# Substitutions in a minibinder for an Xre family regulator

The target is a bacterial DNA-binding transcriptional regulator of the Xre family: MGMRYYKLFDQINRKGMKKTDLLEIISGPTLAKLSKGETVKTDILCKICCYLKLQPGDIMEYVEEGDS

The starting design is an 86-residue minibinder: SNLSEDEGFDILAELVEKYVPSERLQDAIYKALAYGARKRAYFSDVALAFHNGDRRGFRRALRDYIRAFGEREPASRGLLVILAQL

Backbone model:
Amino acid sequence: MGMRYYKLFDQINRKGMKKTDLLEIISGPTLAKLSKGETVKTDILCKICCYLKLQPGDIMEYVEEGDS
Amino acid sequence: SNLSEDEGFDILAELVEKYVPSERLQDAIYKALAYGARKRAYFSDVALAFHNGDRRGFRRALRDYIRAFGEREPASRGLLVILAQL
Repeated sequence: MGMRYYKLFDQINRKGMKKTDLLEIISGPTLAKLSKGETVKTDILCKICCYLKLQPGDIMEYVEEGDS
Repeated sequence: SNLSEDEGFDILAELVEKYVPSERLQDAIYKALAYGARKRAYFSDVALAFHNGDRRGFRRALRDYIRAFGEREPASRGLLVILAQL
């Protein structure tokens, strides 16, 4: 359970972009964390939203496993 | 046939996290993958050899990059760290 970033990569794919295009605004290690679904700081999410002209709900989702 | 850029990134992330403790060197490798068509072609060979378990091909692909771009190039410094562990 927790925050999932599959919506971010769906948005990138729909825009005809590559995940490595995010390296213009975030580090490679941070991009690797996002690709694996690991925790990133909120300022990283702000940079991504600004770059893609999206809202947080367009790039991430809370997913509860097992109990819902 | 060939790995997509996104697949190549994920494979390189795996190997870089395994062998390269310095985030600065990791970032240099990721940026070389992203920002140079010629450099990206070499990293495609590195990722494919690593993915396939081709140990001799992996060493050779790493050395080919370093030969092409020099030992002082930022990504090459990270690749030298990998080679030292093989």

The site spans a mostly helical stretch of the target. Acidic residues on binder helix 1 face target Lys18, Lys19 and Lys36, while helix 2 lies against target Leu23, Gly28 and Pro29. All structures, gains, losses and neutral effects here are computational estimates, not measurements. Each mutant is built on and compared with the baseline, the best design so far.

## Helix 1 and the neighbouring face of helix 2

How does E17P change affinity for the target?

Prediction: Probably raises it greatly. Binder Glu17 in helix 1 forms a salt bridge with target Lys36, which proline only grazes. Elsewhere, binder Glu5 gains a hydrogen bond to target Thr20, and binder Ala13 and Tyr30 settle against target Ala32. Proline may let the helices seat more closely. E17P joins the baseline.

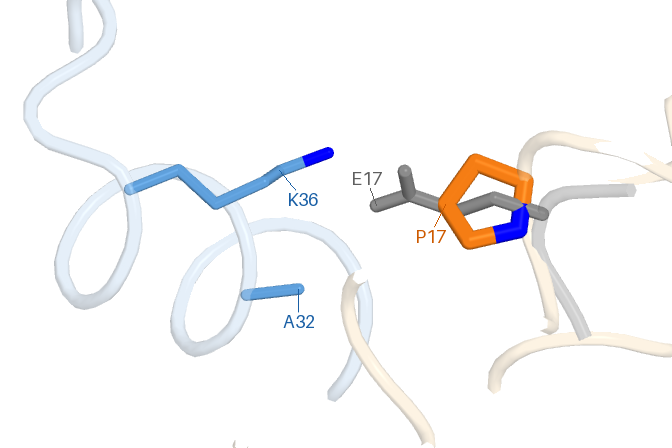
E17P beside target Ala32 and Lys36, with the old side chain gray, the new one orange and target residues blue. These views use one predicted model apiece and draw its polar contacts as dashes; a bond that most other predictions lack is treated as absent in the text.

Is A13V+Y30F+D45R affinity-enhancing, affinity-reducing or affinity-neutral?

Prediction: Strongly affinity-reducing. Binder Val13 reaches beyond target Ala32 to Ser35 and Lys36, while binder Phe30 loses tyrosine's contact with target Pro29. Position 45 in helix 3 makes no lasting contact either way. Binder Glu5 and Asp6 lose their hydrogen bonds, suggesting that helix 1 shifts, though no single substitution can be blamed.

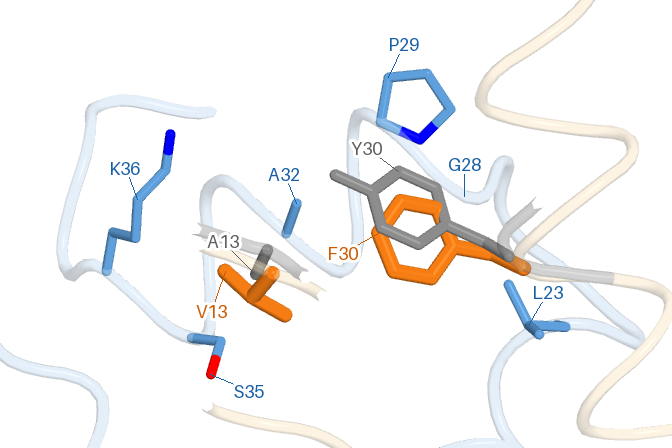
Y30F and A13V with target Leu23, Gly28, Pro29, Ala32, Ser35 and Lys36.

Say we engineer D6T into the binder: gain, loss or no real change in binding?

Prediction: A large loss. Binder Asp6 rests against target Lys19 and hydrogen-bonds to its backbone. The mutant cannot be placed reliably on the target. Threonine, branched and uncharged, probably replaces the carboxylate poorly among these lysines.

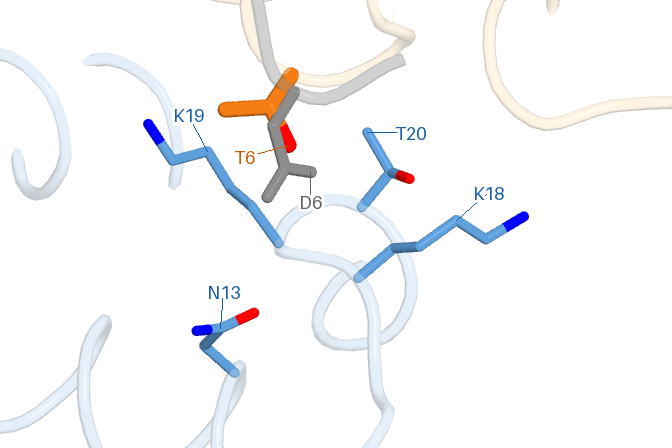
D6T with target Asn13, Lys18, Lys19 and Thr20.

What does D10L+D27F+Y30I do to affinity?

Prediction: Probably lowers it sharply. In the baseline, binder Asp10 bonds to target Lys19 and Ser35, binder Asp27 bonds to the backbone of target Gly28, and binder Tyr30 covers target Gly28, Pro29 and Ala32. Hydrophobic replacements cannot make those polar bonds, which may explain why no dependable complex emerges.

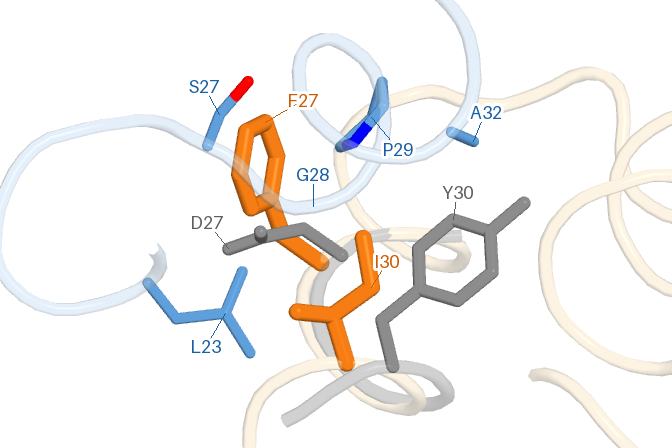
Y30I and D27F, overlaid on the baseline's pose, near target Gly28, Pro29 and Ala32.

Does F9L+Q26L+K31M count as affinity-enhancing, affinity-reducing or affinity-neutral?

Prediction: Strongly affinity-reducing. Binder Phe9 nestles among target Lys19, Thr20, Leu31 and Ala32, whereas binder Gln26 and Lys31 only brush target Pro29 and Leu23, respectively. The mutant's placement is uncertain. Losing the ring could leave a gap, but the three effects cannot be separated here.

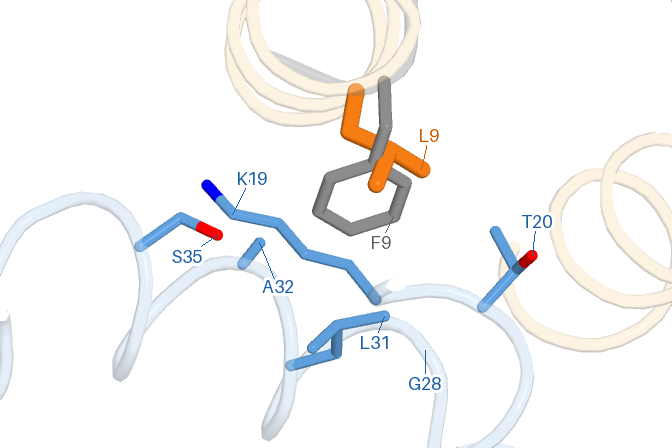
F9L among target Lys19, Thr20, Leu31 and Ala32.

Suppose the binder carries F9Y alone: gain, loss or no real change?

Prediction: A large loss. Tyrosine adds only a hydroxyl to binder Phe9, yet no convincing bound arrangement remains. The snug patch around target Leu31 and Ala32 may lack room or a bonding partner for that group.

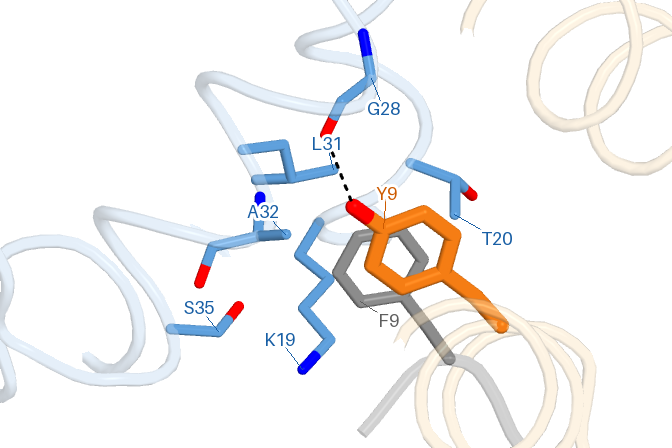
F9Y among target Lys19, Thr20, Leu31 and Ala32.

How does D6F+A13V+D27R affect affinity?

Prediction: Probably lowers it greatly. The binder gives up two aspartates that bond to the target backbone at Lys19 and Gly28, and adds bulk opposite target Ala32. The geometry is unresolved, but losing acids and adding arginine plausibly suits this lysine-rich site badly.

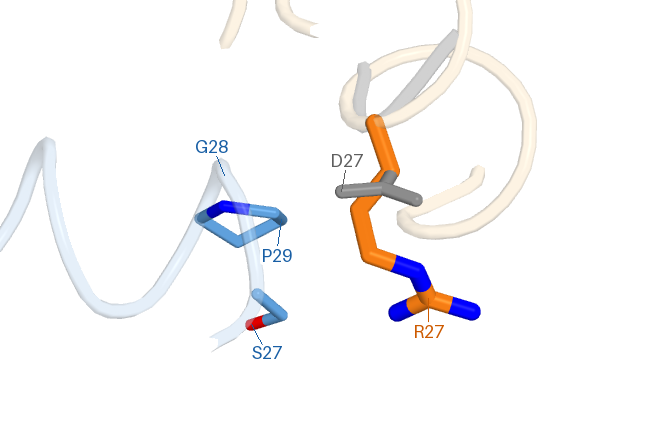
D27R, overlaid on the baseline's pose, with target Ser27, Gly28 and Pro29.

Which describes E5N+D6T+E23P: affinity-enhancing, affinity-reducing or affinity-neutral?

Prediction: Strongly affinity-reducing. Asparagine cannot keep binder Glu5's salt bridge to target Lys18, and proline replaces binder Glu23, which leans on target Pro29. No trustworthy complex results. D6T is very damaging alone, so this says little about the other two.

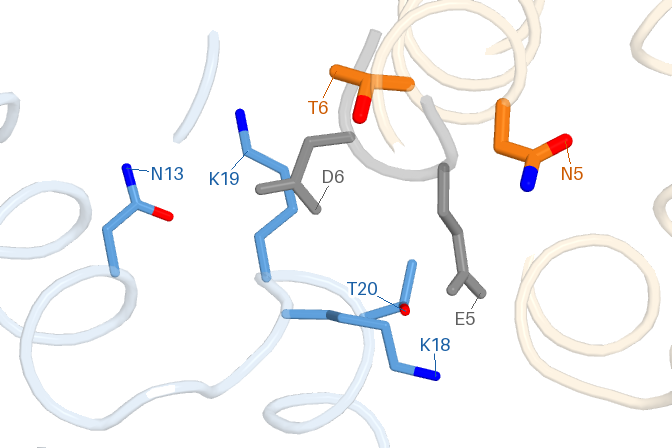
E5N and D6T, overlaid on the baseline's pose, near target Lys18, Lys19 and Thr20.

Say we introduce D10N: gain, loss or no real change in binding?

Prediction: A large loss. Binder Asp10 forms a salt bridge with target Lys19 and a hydrogen bond with target Ser35. Asparagine is similar in size but neutral, and the mutant has no well-defined placement. The charge therefore seems important.

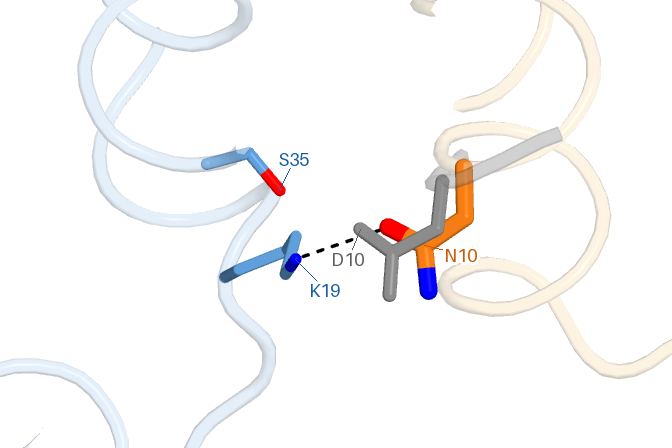
D10N with target Lys19 and Ser35.

## Around target Leu23 and Pro29

How does K31R change affinity for the target?

Prediction: Probably raises it. Binder Lys31 in helix 2 hardly reaches target Leu23. Arginine lies against it and hydrogen-bonds to the backbone of target Leu23 and Ile26, presumably because its guanidinium offers more reach and several donors. Binder Phe9 loses contact with target Lys19. K31R is carried forward.

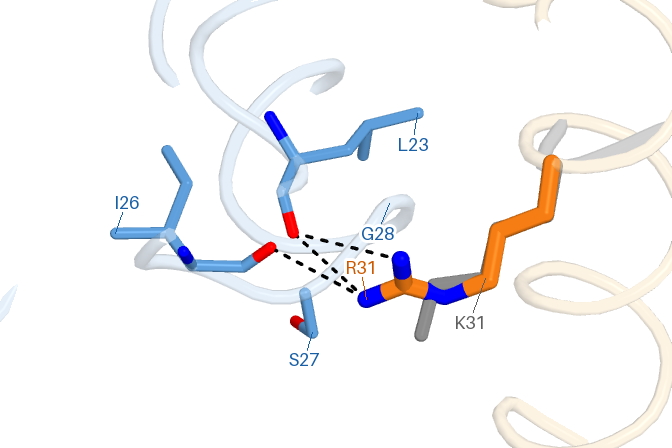
K31R with target Leu23, Ile26, Ser27 and Gly28.

Is D6N+A13V+Y30F affinity-enhancing, affinity-reducing or affinity-neutral?

Prediction: Strongly affinity-reducing. Binder Asn6 lacks aspartate's bond to the backbone of target Lys19. Again, valine extends to target Ser35 and Lys36, and phenylalanine lets go of target Pro29. Binder Phe9 and Asp10 lose contact with target Ala32 and Ser35, respectively. Crowding by valine is possible, but it is not tested alone.

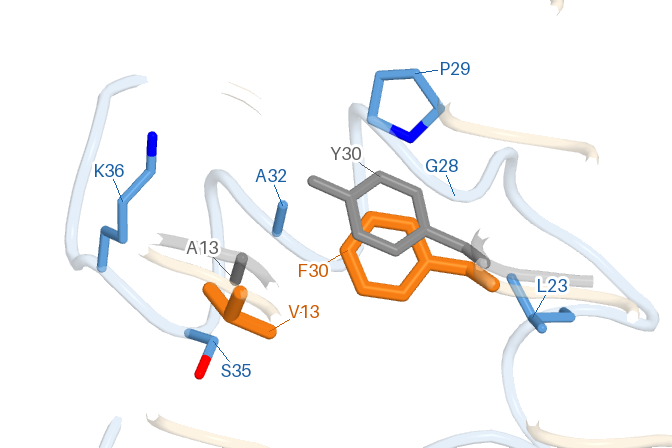
Y30F and A13V near target Gly28, Pro29, Ala32, Ser35 and Lys36.

With R31I in the binder, is there a gain, a loss or no real change?

Prediction: A loss. Isoleucine makes no lasting target contact. Shorter and nonpolar, it cannot reproduce arginine's bonds to the backbone of target Leu23 and Ile26, which probably accounts for the drop.

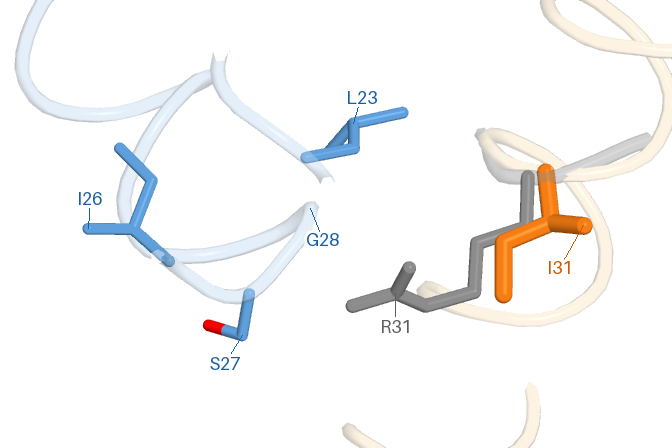
R31I with target Leu23, Ile26, Ser27 and Gly28.

## The rim of the interface and the helices behind it

What does L62I do to affinity?

Prediction: Probably leaves it about unchanged. Neither side chain engages the target from binder helix 4, and the swap preserves size and hydrophobicity. The baseline keeps Leu62.

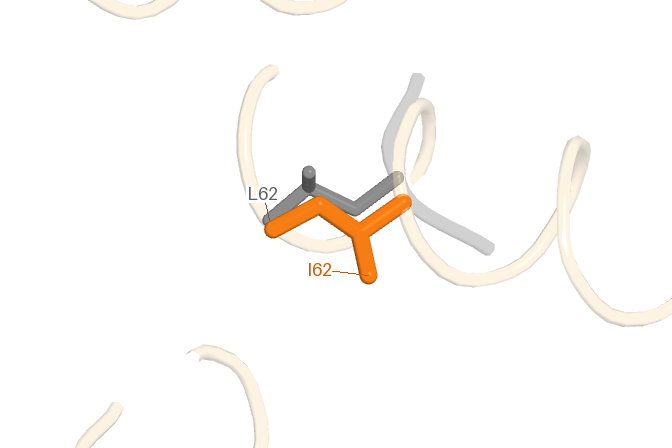
L62I, with no target residue close enough to draw.

Does Q26L count as affinity-enhancing, affinity-reducing or affinity-neutral?

Prediction: Strongly affinity-reducing. Glutamine and leucine alike only skim target Pro29 from binder helix 2. Binder Arg40 comes close to the similarly charged target Lys18, but the contacts do not explain so large an effect.

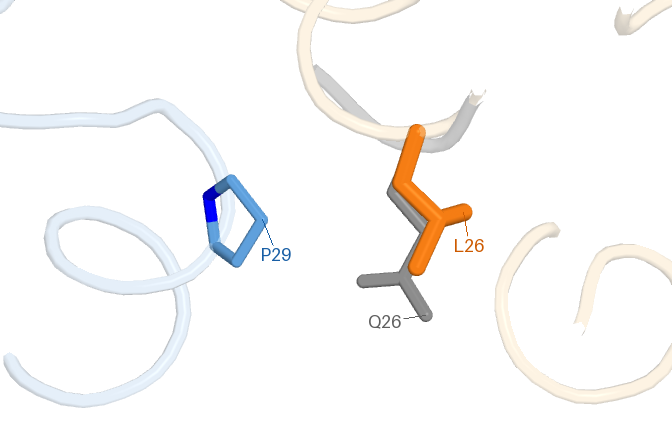
Q26L beside target Pro29.

Say we engineer L33W+F43L+F58L into the binder: gain, loss or no real change?

Prediction: A gain. Binder Trp33, like the leucine before it, just grazes target Thr20, and positions 43 and 58, in helices 3 and 4, make no persistent target contact. The contacts offer no explanation, though internal packing may change. All three enter the baseline together.

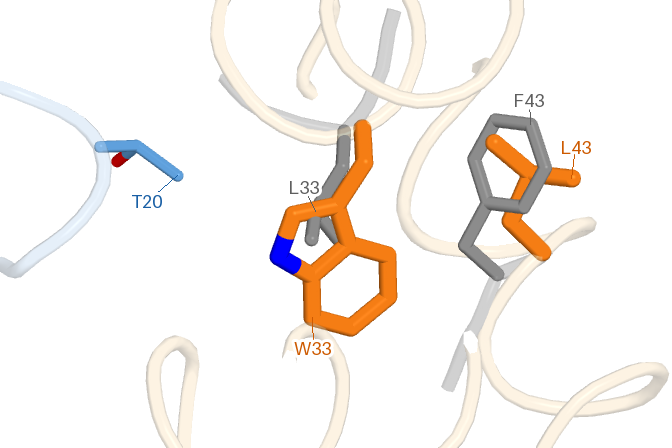
L33W and F43L with target Thr20.

How does R31F affect affinity?

Prediction: Probably lowers it. In this baseline, binder Arg31 rests on target Leu23 and bonds to its backbone. Phenylalanine keeps neither interaction, suggesting that bulk cannot stand in for a hydrogen-bond donor.

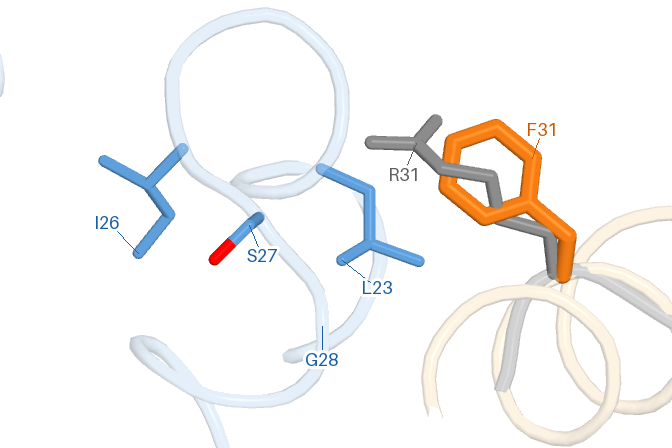
R31F with target Leu23, Ile26, Ser27 and Gly28.

Which describes E5D+H51A+R77Q: affinity-enhancing, affinity-reducing or affinity-neutral?

Prediction: Roughly affinity-neutral. Binder Asp5 keeps the salt bridge to target Lys18 and adds packing and a hydrogen bond with target Thr20. Binder positions 51 and 77 stay out of the interface. Binder Arg40 again nears target Lys18, so that approach need not mean a net loss. The baseline stands.

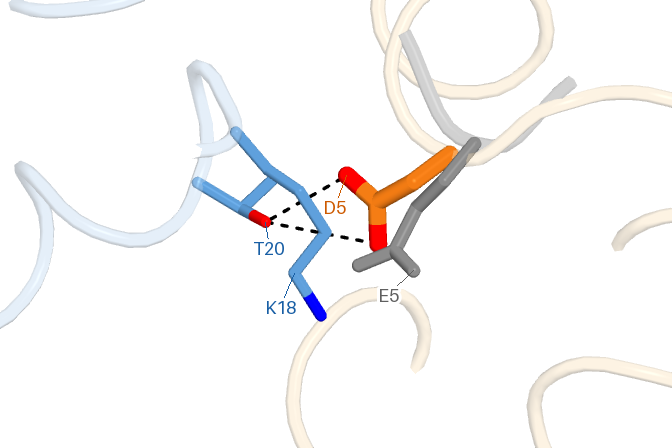
E5D with target Lys18 and Thr20.

Suppose the binder carries R31L: gain, loss or no real change in binding?

Prediction: A loss. The new leucine only brushes target Leu23, and arginine's backbone bond disappears. As with isoleucine and phenylalanine, a hydrophobic side chain seems a poor match for this stretch of target backbone.

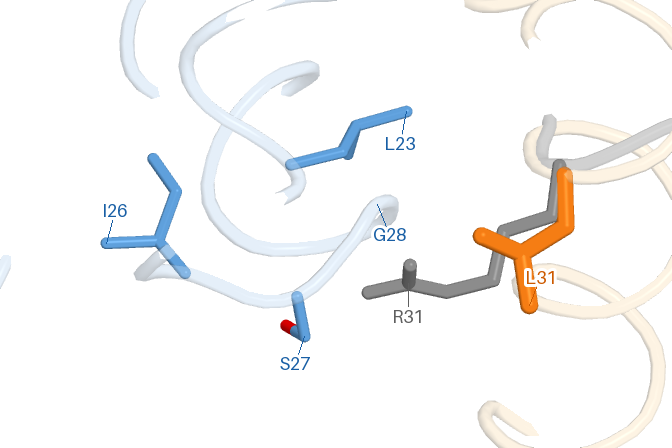
R31L with target Leu23, Ile26, Ser27 and Gly28.

## The whole interface

The best design carries E17P+K31R+L33W+F43L+F58L, has a confidently modelled interface and is predicted to bind far better than the start: SNLSEDEGFDILAELVPKYVPSERLQDAIYRAWAYGARKRAYLSDVALAFHNGDRRGLRRALRDYIRAFGEREPASRGLLVILAQL

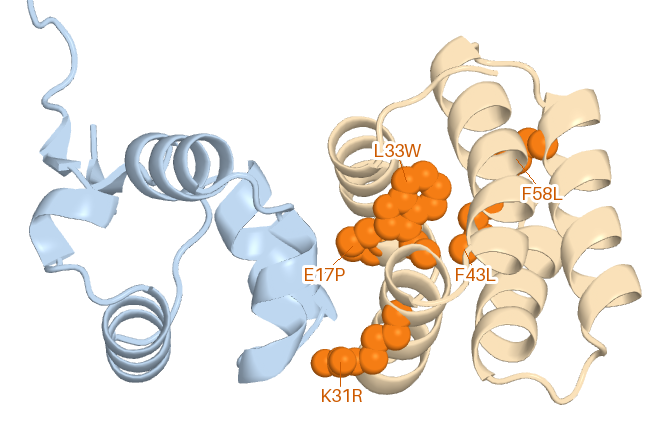
The final complex, with the target pale blue, the binder pale orange and side chains that differ from the start as orange spheres.

On binder helix 1, the predictions favor acids around an aromatic anchor. Binder Asp6 holds the backbone of target Lys19, binder Asp10 links target Lys19 and Ser35, and binder Phe9 fits against target Thr20, Leu31 and Ala32. Either acid appears acceptable at position 5, opposite target Lys18. Proline is favored over glutamate at 17, and alanine, more tentatively, at 13.

On helix 2, they favor Arg31, a long donor that reaches the backbone of target Leu23. Binder Asp27 and Tyr30 cover target Gly28 and Pro29, although their importance is inferred only from combined substitutions. Binder Trp33, Leu43 and Leu58 are supported only as a set.

The predictions argue against neutralising binder Asp6 or Asp10, adding a hydroxyl to its Phe9, replacing its Gln26 with leucine, or putting a hydrophobic side chain at its position 31.